Designing a minibinder against an OmpR family response regulator

The surface this binder covers, on a bacterial DNA-binding response regulator of the OmpR family, consists mainly of a helix and a neighboring loop. It mixes hydrophobic side chains with charged ones.

Target sequence: MKKKLLIVDDDLSILKLLNFILSKDYDCVVKNNGIDAFGWLEDGNFPDLILSDLQMPYFDGQSFAKNVKISGFYRDIPVLLLSAAHDLDEQVSNMPFKIDGYMHKPFKPNELKSAINQLLQVYESSHV

Starting binder sequence: MLTLSELAARFSPEERAVIERTRRKLYRMFYGEDGPGEGSEIDRLYAELLQADPGFIREVMAQ

Backbone model:
């Protein structure tokens, strides 16, 4: 059975391509904002990994990731953050919660898949 | 398989502008530059997406 990914990005073009690339290997669900993404979790859906852009309007990726990681229901779901921010390392180090992984843009599709698989493998090993 | 240039030629001038703007967004995400040119991995993937979901351009235009 394919692992399930929740993909969150406010750019429809990016969402469509990420979904196209990743759906070959994963079962993908796409949301274009953090509110709808969290609503999907609250509907009783549990992905194996969350892939989220850090910078989104209204409900940014840090706020979305925080709500996931402070939740007793969702905090074990690995979160991988994507960003073009020049100070991404500093932003992550200043977060009041631990993020599972992050990647600075640009990155190649194979690098993204590798990062996803590494987080999925670590998570699975911790719960076997 | 059609190239991205061949596919774009089938669209209106307005749609072609959206196709090119999207290509530049994808290049910034995956290459950080204008990219290696026609035949790149991203150009090939985008061409495949455009063939699989031709309504995608109109969805982007509706934004």
């Amino acid at each position: 059975m394919k692992k399930k990914l929740l993909i969150v990005d406010d750019d429809l073009s990016i969402l469509k391509l990420l979904n196209f690339i990743l759906s070959k290997d994963y079962d993908c669900v796409v949301k274009n904002n953090g509110i709808d993404a969290f609503g999907w979790l609250e509907d009783g859906n549990f992905p194996d990994l969350i892939l989220s852009d850090l910078q989104m309007p209204y409900f940014d990726g840090q706020s979305f990731a925080k709500n996931v990681k402070i939740s007793g229901f969702y905090r074990d779901i690995p979160v991988l953050l994507l960003s073009a921010a020049h100070d991404l390392d500093e932003q992550v180090s200043n977060m009041p919660f631990k993020i599972d992984g992050y990647m600075h843009k640009p990155f190649k599709p194979n690098e993204l898949k590798s990062a996803i698989n590494q987080l999925l493998q670590v998570y699975e090993s911790s719960h076997v | 398989m059609l190239t991205l240039s061949e596919l774009a030629a089938r669209f209106s001038p307005e749609e072609r502008a959206v196709i090119e703007r999207t290509r530049r967004k994808l290049y910034r995400m995956f290459y950080g530059e204008d990219g290696p040119g026609e035949g790149s991995e991203i150009d090939r993937l985008y061409a495949e997406l455009l063939q699989a979901d031709p309504g995608f351009i109109r969805e982007v235009m509706a934004q």

All structures and effects described here come from computation, not from experiment.

The 63-residue binder initially sets its second helix against the target's Asp11, Ser13, Ile14 and Leu17, its third against Phe20 and Ile21, and its fourth against Leu12, Ser13 and Lys16. Binder Met29 and Phe30 reach the target loop around Phe107. Each mutant is compared with the parent sequence, meaning the best design so far, and all swaps are in the binder.

What does Met29Pro/Ile42Met/Tyr46Phe do to the starting design?

Prediction: This mutant destabilizes the complex. Met29, in the second helix, packs against the target's Ile14, Leu18 and Phe107 and makes a backbone hydrogen bond with Phe107. Proline keeps none of this, and the binder shifts. In the third helix, Met42 gains contact with target Pro109, while Phe46 grazes target Leu17 as tyrosine did. Losing methionine is the likely cause, though it is not isolated.

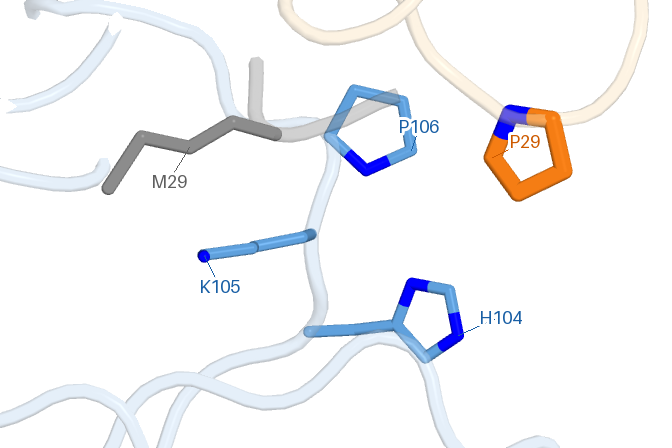
Met29Pro near target His104, Lys105 and Pro106, with the old binder laid onto the new pose, the old side chain gray, the new one orange and target residues blue. The close-ups each come from a single predicted structure, whose polar contacts are dashed; only those that persist from model to model count as bonds in the text.

How does Ile42Val/Glu59Tyr fare?

Prediction: The complex is greatly destabilized. Glu59, in the fourth helix, forms a salt bridge with target Lys16. Uncharged tyrosine instead leans on target Leu12, which binder Val60 stops touching. Val42 also loses a faint contact with target Pro109, but the missing charge pair seems the larger cost.

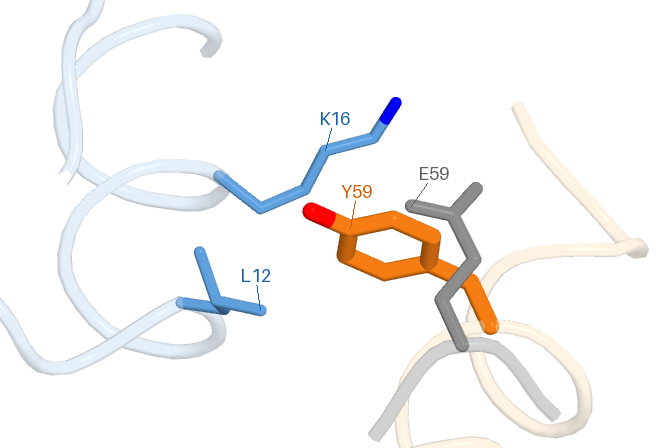
Glu59Tyr with target Leu12 and Lys16.

What follows from Tyr46Phe/Asp53Asn?

Prediction: These swaps destabilize the complex. Binder loop residue Asp53 also pairs with target Lys16, whereas asparagine, similar in shape but neutral, only brushes it. Phe46 drifts from target Leu17, and binder Thr22 loses its hydrogen bond to target Ser13. The charge probably matters, although the swaps come together.

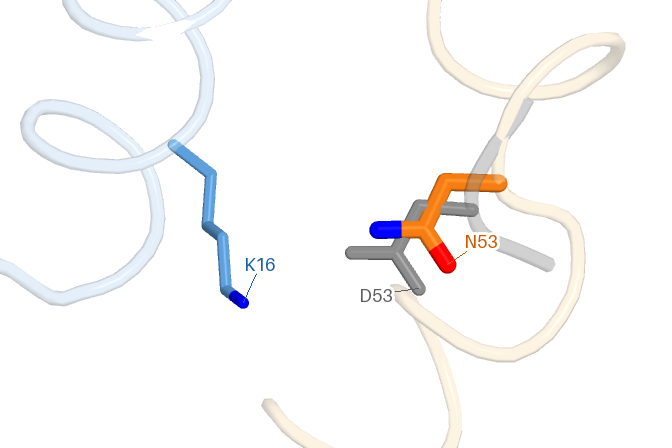
Asp53Asn with target Lys16.

What happens when Phe30Tyr adds a hydroxyl?

Prediction: Strong destabilization results. Phe30, just past the second helix, packs against the target's Leu17, Phe107, Lys108 and Pro109. Tyrosine retains only Phe107, and the backbone hydrogen bond from binder Met29 disappears. This hydrophobic pocket seems to have no room or partner for a hydroxyl.

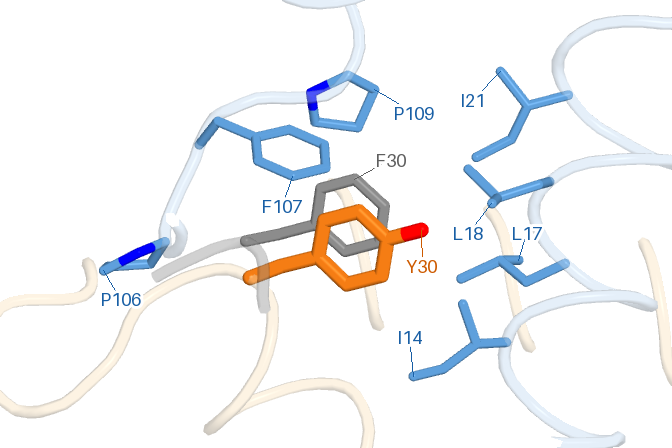
Phe30Tyr with target Ile14, Leu17, Leu18, Ile21, Pro106, Phe107 and Pro109.

How does the second helix take Leu26Phe?

Prediction: The swap stabilizes the complex. Leucine reaches only target Leu17, while the broader ring also covers Ser13 and Ile14. Binder Thr22 gives up its contact and hydrogen bond with Ser13, but the extra packing apparently outweighs that. This mutant becomes the parent sequence.

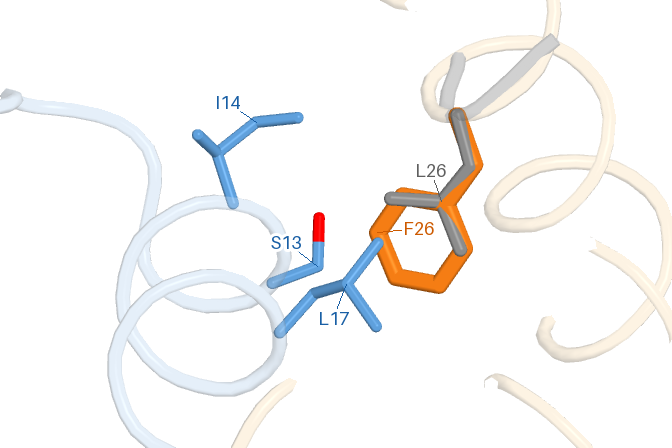
Leu26Phe with target Ser13, Ile14 and Leu17.

What is the effect of Phe26His/Phe30Val?

Prediction: Together they sharply destabilize the complex. His26 hydrogen-bonds to the backbone of target Ser13 but leaves Ile14. Val30 keeps the target's Lys108 and Pro109 but falls short of Leu17 and Phe107. Both swaps give up hydrophobic packing, so either could be responsible.

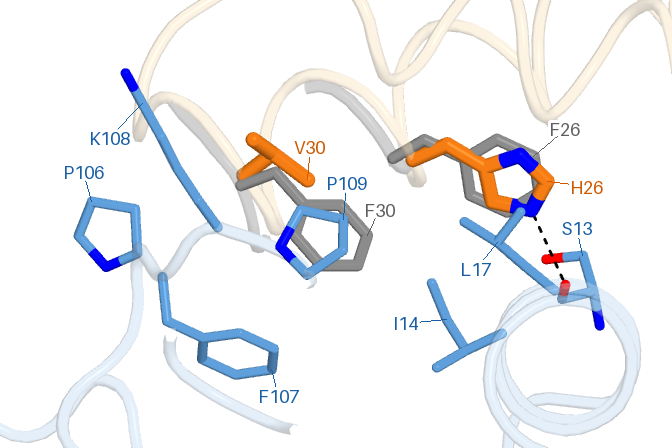
Phe30Val and Phe26His with target Ser13, Ile14, Leu17 and Pro106 through Pro109.

And what of Ile19Val/Tyr31Pro?

Prediction: The pair stabilizes the complex and is carried into the parent sequence. Binder position 19, in the second helix, has no lasting target contact either way. In the binder's loop, Tyr31 touches target Lys108, while proline also meets Pro106 and Phe107. Binder Phe30 now reaches target Leu18 and Ile21, and Ile42 rests on target Leu17. Proline may seat the loop more snugly, though Val19 could contribute indirectly.

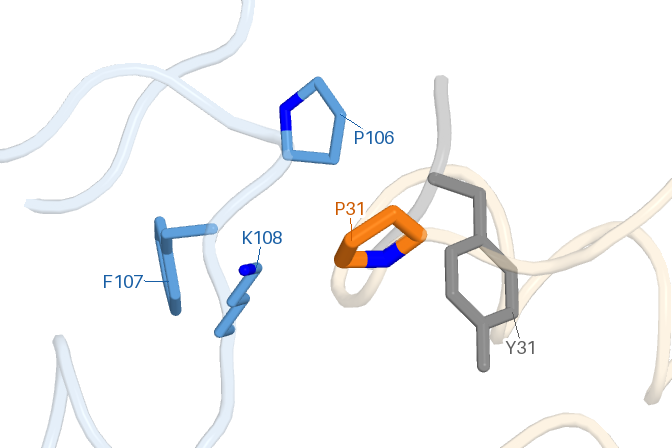
Tyr31Pro with target Pro106, Phe107 and Lys108.

What comes of Phe30Leu/Leu49Val?

Prediction: The mutant destabilizes the complex. Leu30 stays in the pocket but no longer reaches the target's Leu18, Ile21 or Leu112. In the third helix, Val49 keeps target Phe20 and loses Leu17. Both replacements are hydrophobic, which suggests that reach matters as well as chemistry.

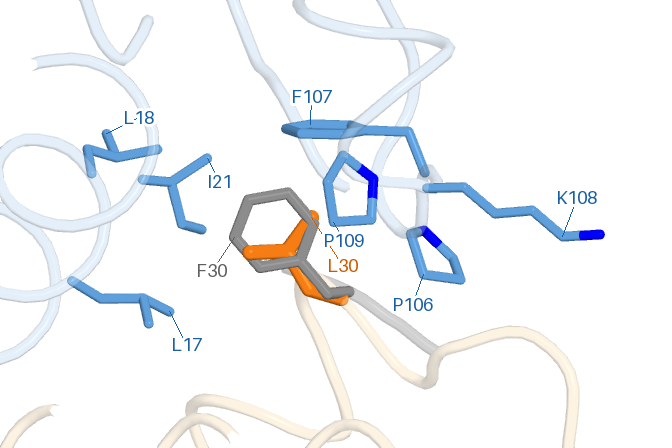
Phe30Leu with target Leu17, Leu18, Ile21 and Pro106 through Pro109.

What does Ala52Lys do in the third helix?

Prediction: Lysine destabilizes the complex. Both side chains lie against target Phe20, so the contacts do not explain the result. A long, positively charged chain may be awkward beside that ring.

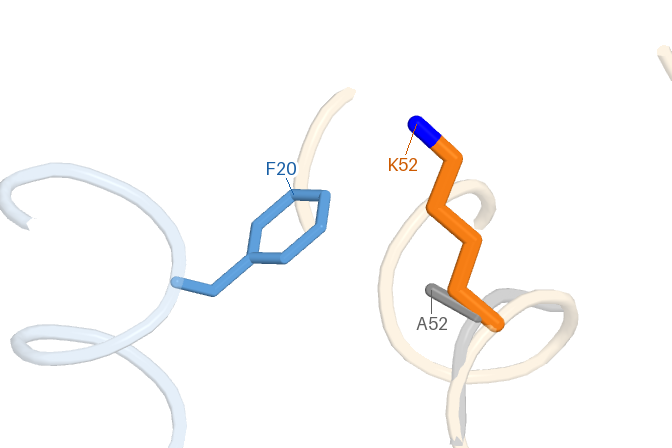
Ala52Lys with target Phe20.

How does Arg28Glu/Phe30Val/Gln63Asn compare?

Prediction: A large destabilization follows. Val30 retains only target Pro109, leaving most of the pocket unfilled, which is probably the main cost. Binder position 28 skims the target's Lys105 and Pro106 with either charge, and the shorter Asn63, at the chain's end, nearly loses target Leu12.

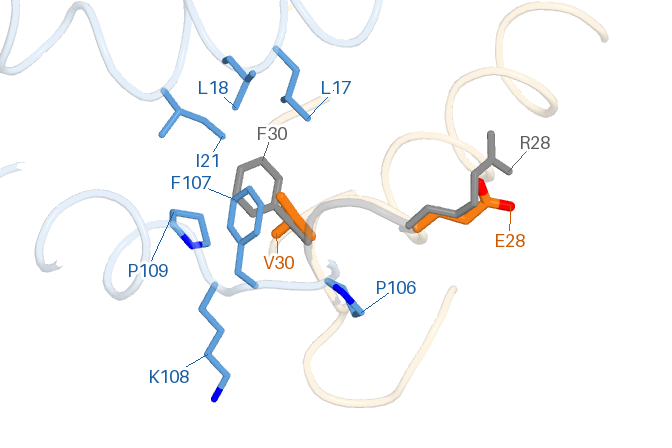
Phe30Val and Arg28Glu with target Leu17, Leu18, Ile21 and Pro106 through Pro109.

Where does Leu49Phe lead?

Prediction: The complex is markedly destabilized. Leucine bridges the target's Leu17 and Phe20, whereas the ring contacts Lys16 and Phe20. Binder Ile42 also leaves Leu17, and a new salt bridge from binder Glu48 to target Lys24 does not compensate. Leucine's branched shape appears to fit this spot better.

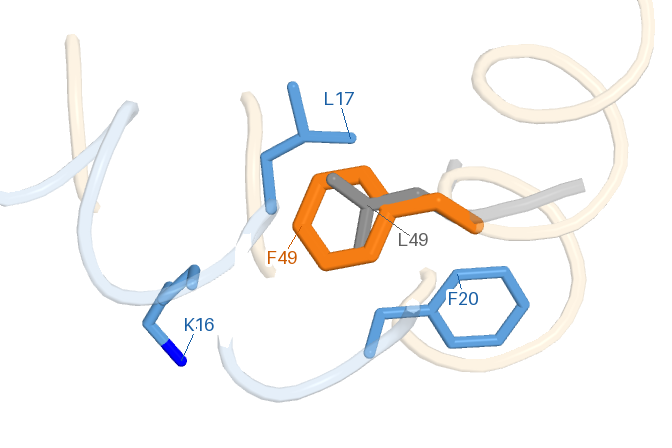
Leu49Phe with target Lys16, Leu17 and Phe20.

What about Glu48Leu, next door?

Prediction: This swap destabilizes the complex. Leucine lies on target Phe20 just as glutamate does, while binder Ile42 loses target Leu17. The contacts offer little explanation, though glutamate may suit the nearby target Lys24.

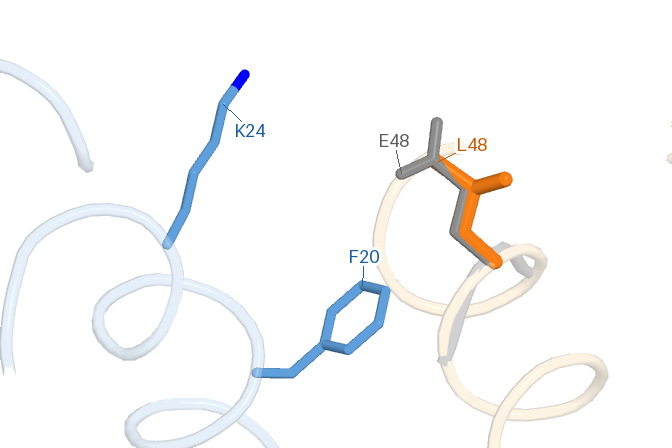
Glu48Leu with target Phe20 and Lys24.

What do the swaps Tyr27Val/Ile42Glu bring?

Prediction: They strongly destabilize the complex. Val27, in the second helix, loses a slight contact with target Pro106, and Glu42 abandons target Leu17. Binder Phe26 also slips off target Ile14. A charge may be unwelcome beside this hydrophobic patch, or losing tyrosine may loosen the binder's fold.

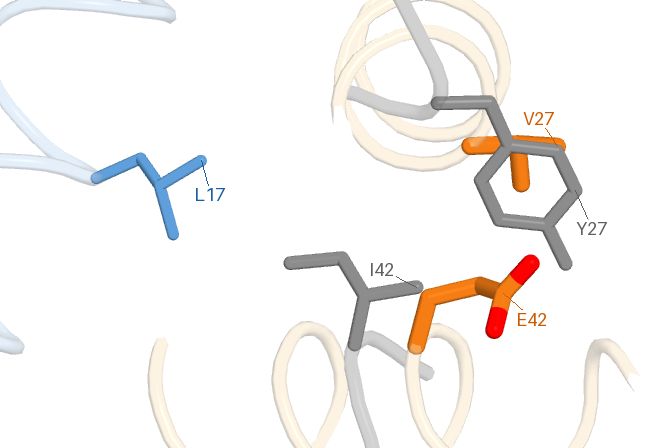
Ile42Glu and Tyr27Val with target Leu17.

How does the loop respond to Pro31Tyr/Gly39Val?

Prediction: The combination destabilizes the complex. Tyr31 keeps target Lys108 but gives up Pro106 and Phe107, and binder Phe30 withdraws from target Leu18. Position 39 makes no lasting target contact, though replacing flexible glycine could strain the binder's loop.

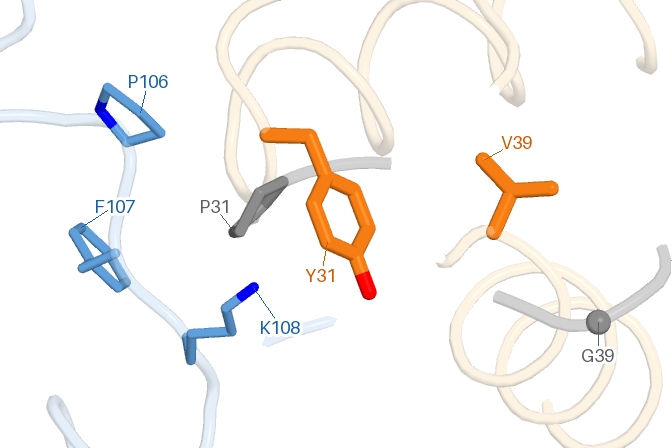
Pro31Tyr and Gly39Val with target Pro106, Phe107 and Lys108.

What happens with Met29Pro/Ala52Glu?

Prediction: The complex is heavily destabilized. Met29 now packs against the target's Ile14, Leu82, Lys105 and Phe107, and proline loses all of this along with the backbone hydrogen bond. The binder shifts again, and its Phe30 leaves target Leu17 and Leu18. Glu52 still touches target Phe20, so the proline is the likelier cause.

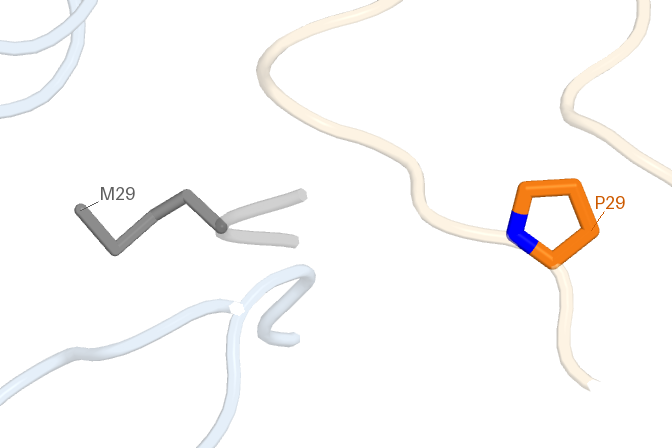
Met29Pro with the old binder laid onto the new pose and no target residue close enough to be drawn.

What is the result of Phe26Tyr/Leu49Asn?

Prediction: These swaps destabilize the complex by a wide margin. Tyr26 preserves the ring's packing and hydrogen-bonds to the backbone of target Ser13. Asn49 bonds to the backbone of target Lys16 but loses Leu17, as does binder Ile42. Buried polar groups must shed water, so the new bonds may not repay the lost hydrophobic contact.

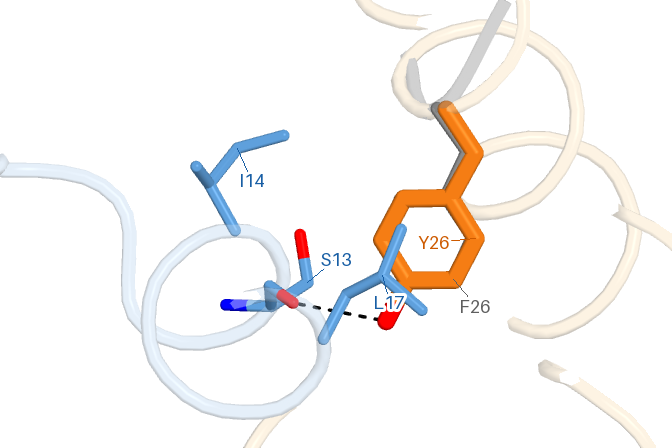
Phe26Tyr with target Ser13, Ile14 and Leu17.

How does Pro31Tyr/Gly32Pro/Glu33Gln turn out?

Prediction: This mutant stabilizes the complex and becomes the parent sequence. Tyr31 now packs against the target's Pro106 and Lys108 and forms a backbone hydrogen bond with Phe107. Gln33 reaches target Lys108, which glutamate did not, and binder Ile42 trades target Leu17 for Pro109. Pro32 has no lasting target contact but may stiffen the loop. Since Pro31Tyr also appears in a destabilizing mutant, its effect probably depends on its neighbors.

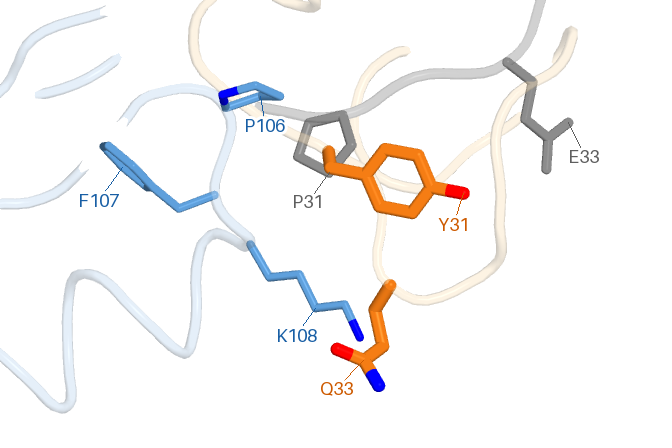
Pro31Tyr and Glu33Gln with target Pro106, Phe107 and Lys108.

What does Phe56Ser do in the fourth helix?

Prediction: Serine greatly destabilizes the complex. The ring spans the target's Ser13 and Lys16, while serine touches only Lys16. The lost bulk probably leaves a gap and may also weaken the binder's own core.

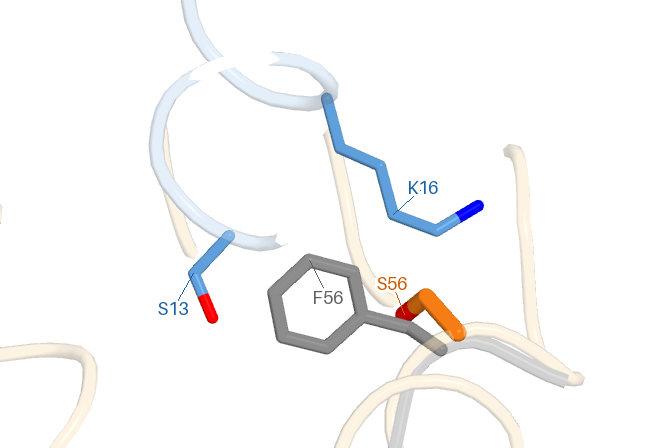
Phe56Ser with target Ser13 and Lys16.

The best design overall carries Ile19Val/Leu26Phe/Gly32Pro/Glu33Gln, with position 31 back at its original tyrosine. It is predicted to form a far more stable complex than the starting design, with a confidently modelled interface.

Final binder sequence: MLTLSELAARFSPEERAVVERTRRKFYRMFYPQDGPGEGSEIDRLYAELLQADPGFIREVMAQ

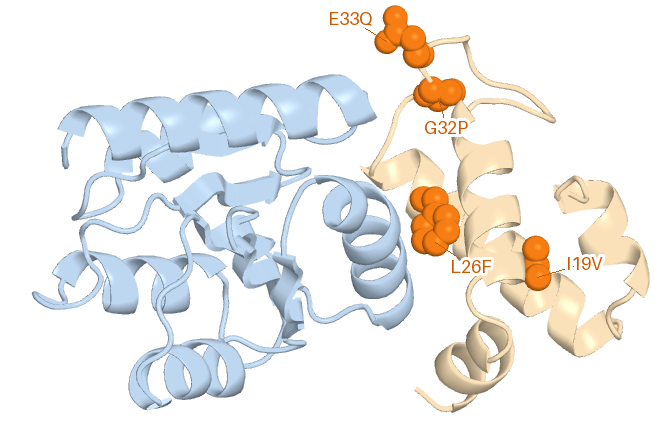
The whole final complex, with the target pale blue, the binder pale orange and side chains that differ from the start as orange spheres.

For this target, the predictions favor a closely fitted hydrophobic center. Binder Phe30 fills the pocket lined by the target's Leu17, Leu18, Ile21, Phe107 and Pro109, and Met29 packs beside it while hydrogen-bonding to the backbone of Phe107. Along the target helix, the binder does best with phenylalanine at 26 and 56, leucine at 49 and a small alanine at 52.

At the edges, the predictions favor acidic binder residues at 53 and 59 to pair with target Lys16, and keeping glutamate at 48. The binder's loop should lie close along target Pro106 through Lys108, and both favorable loop mutants introduce a proline, at 31 or 32.

The predictions argue against a hydroxyl or smaller side chain at binder position 30, a ring at 49, serine at 56 and lysine at 52. From combined swaps, and so less certainly, they also discourage proline at 29, a charge at 42, and exchanging hydrophobic packing for hydrogen bonds at 26 or 49.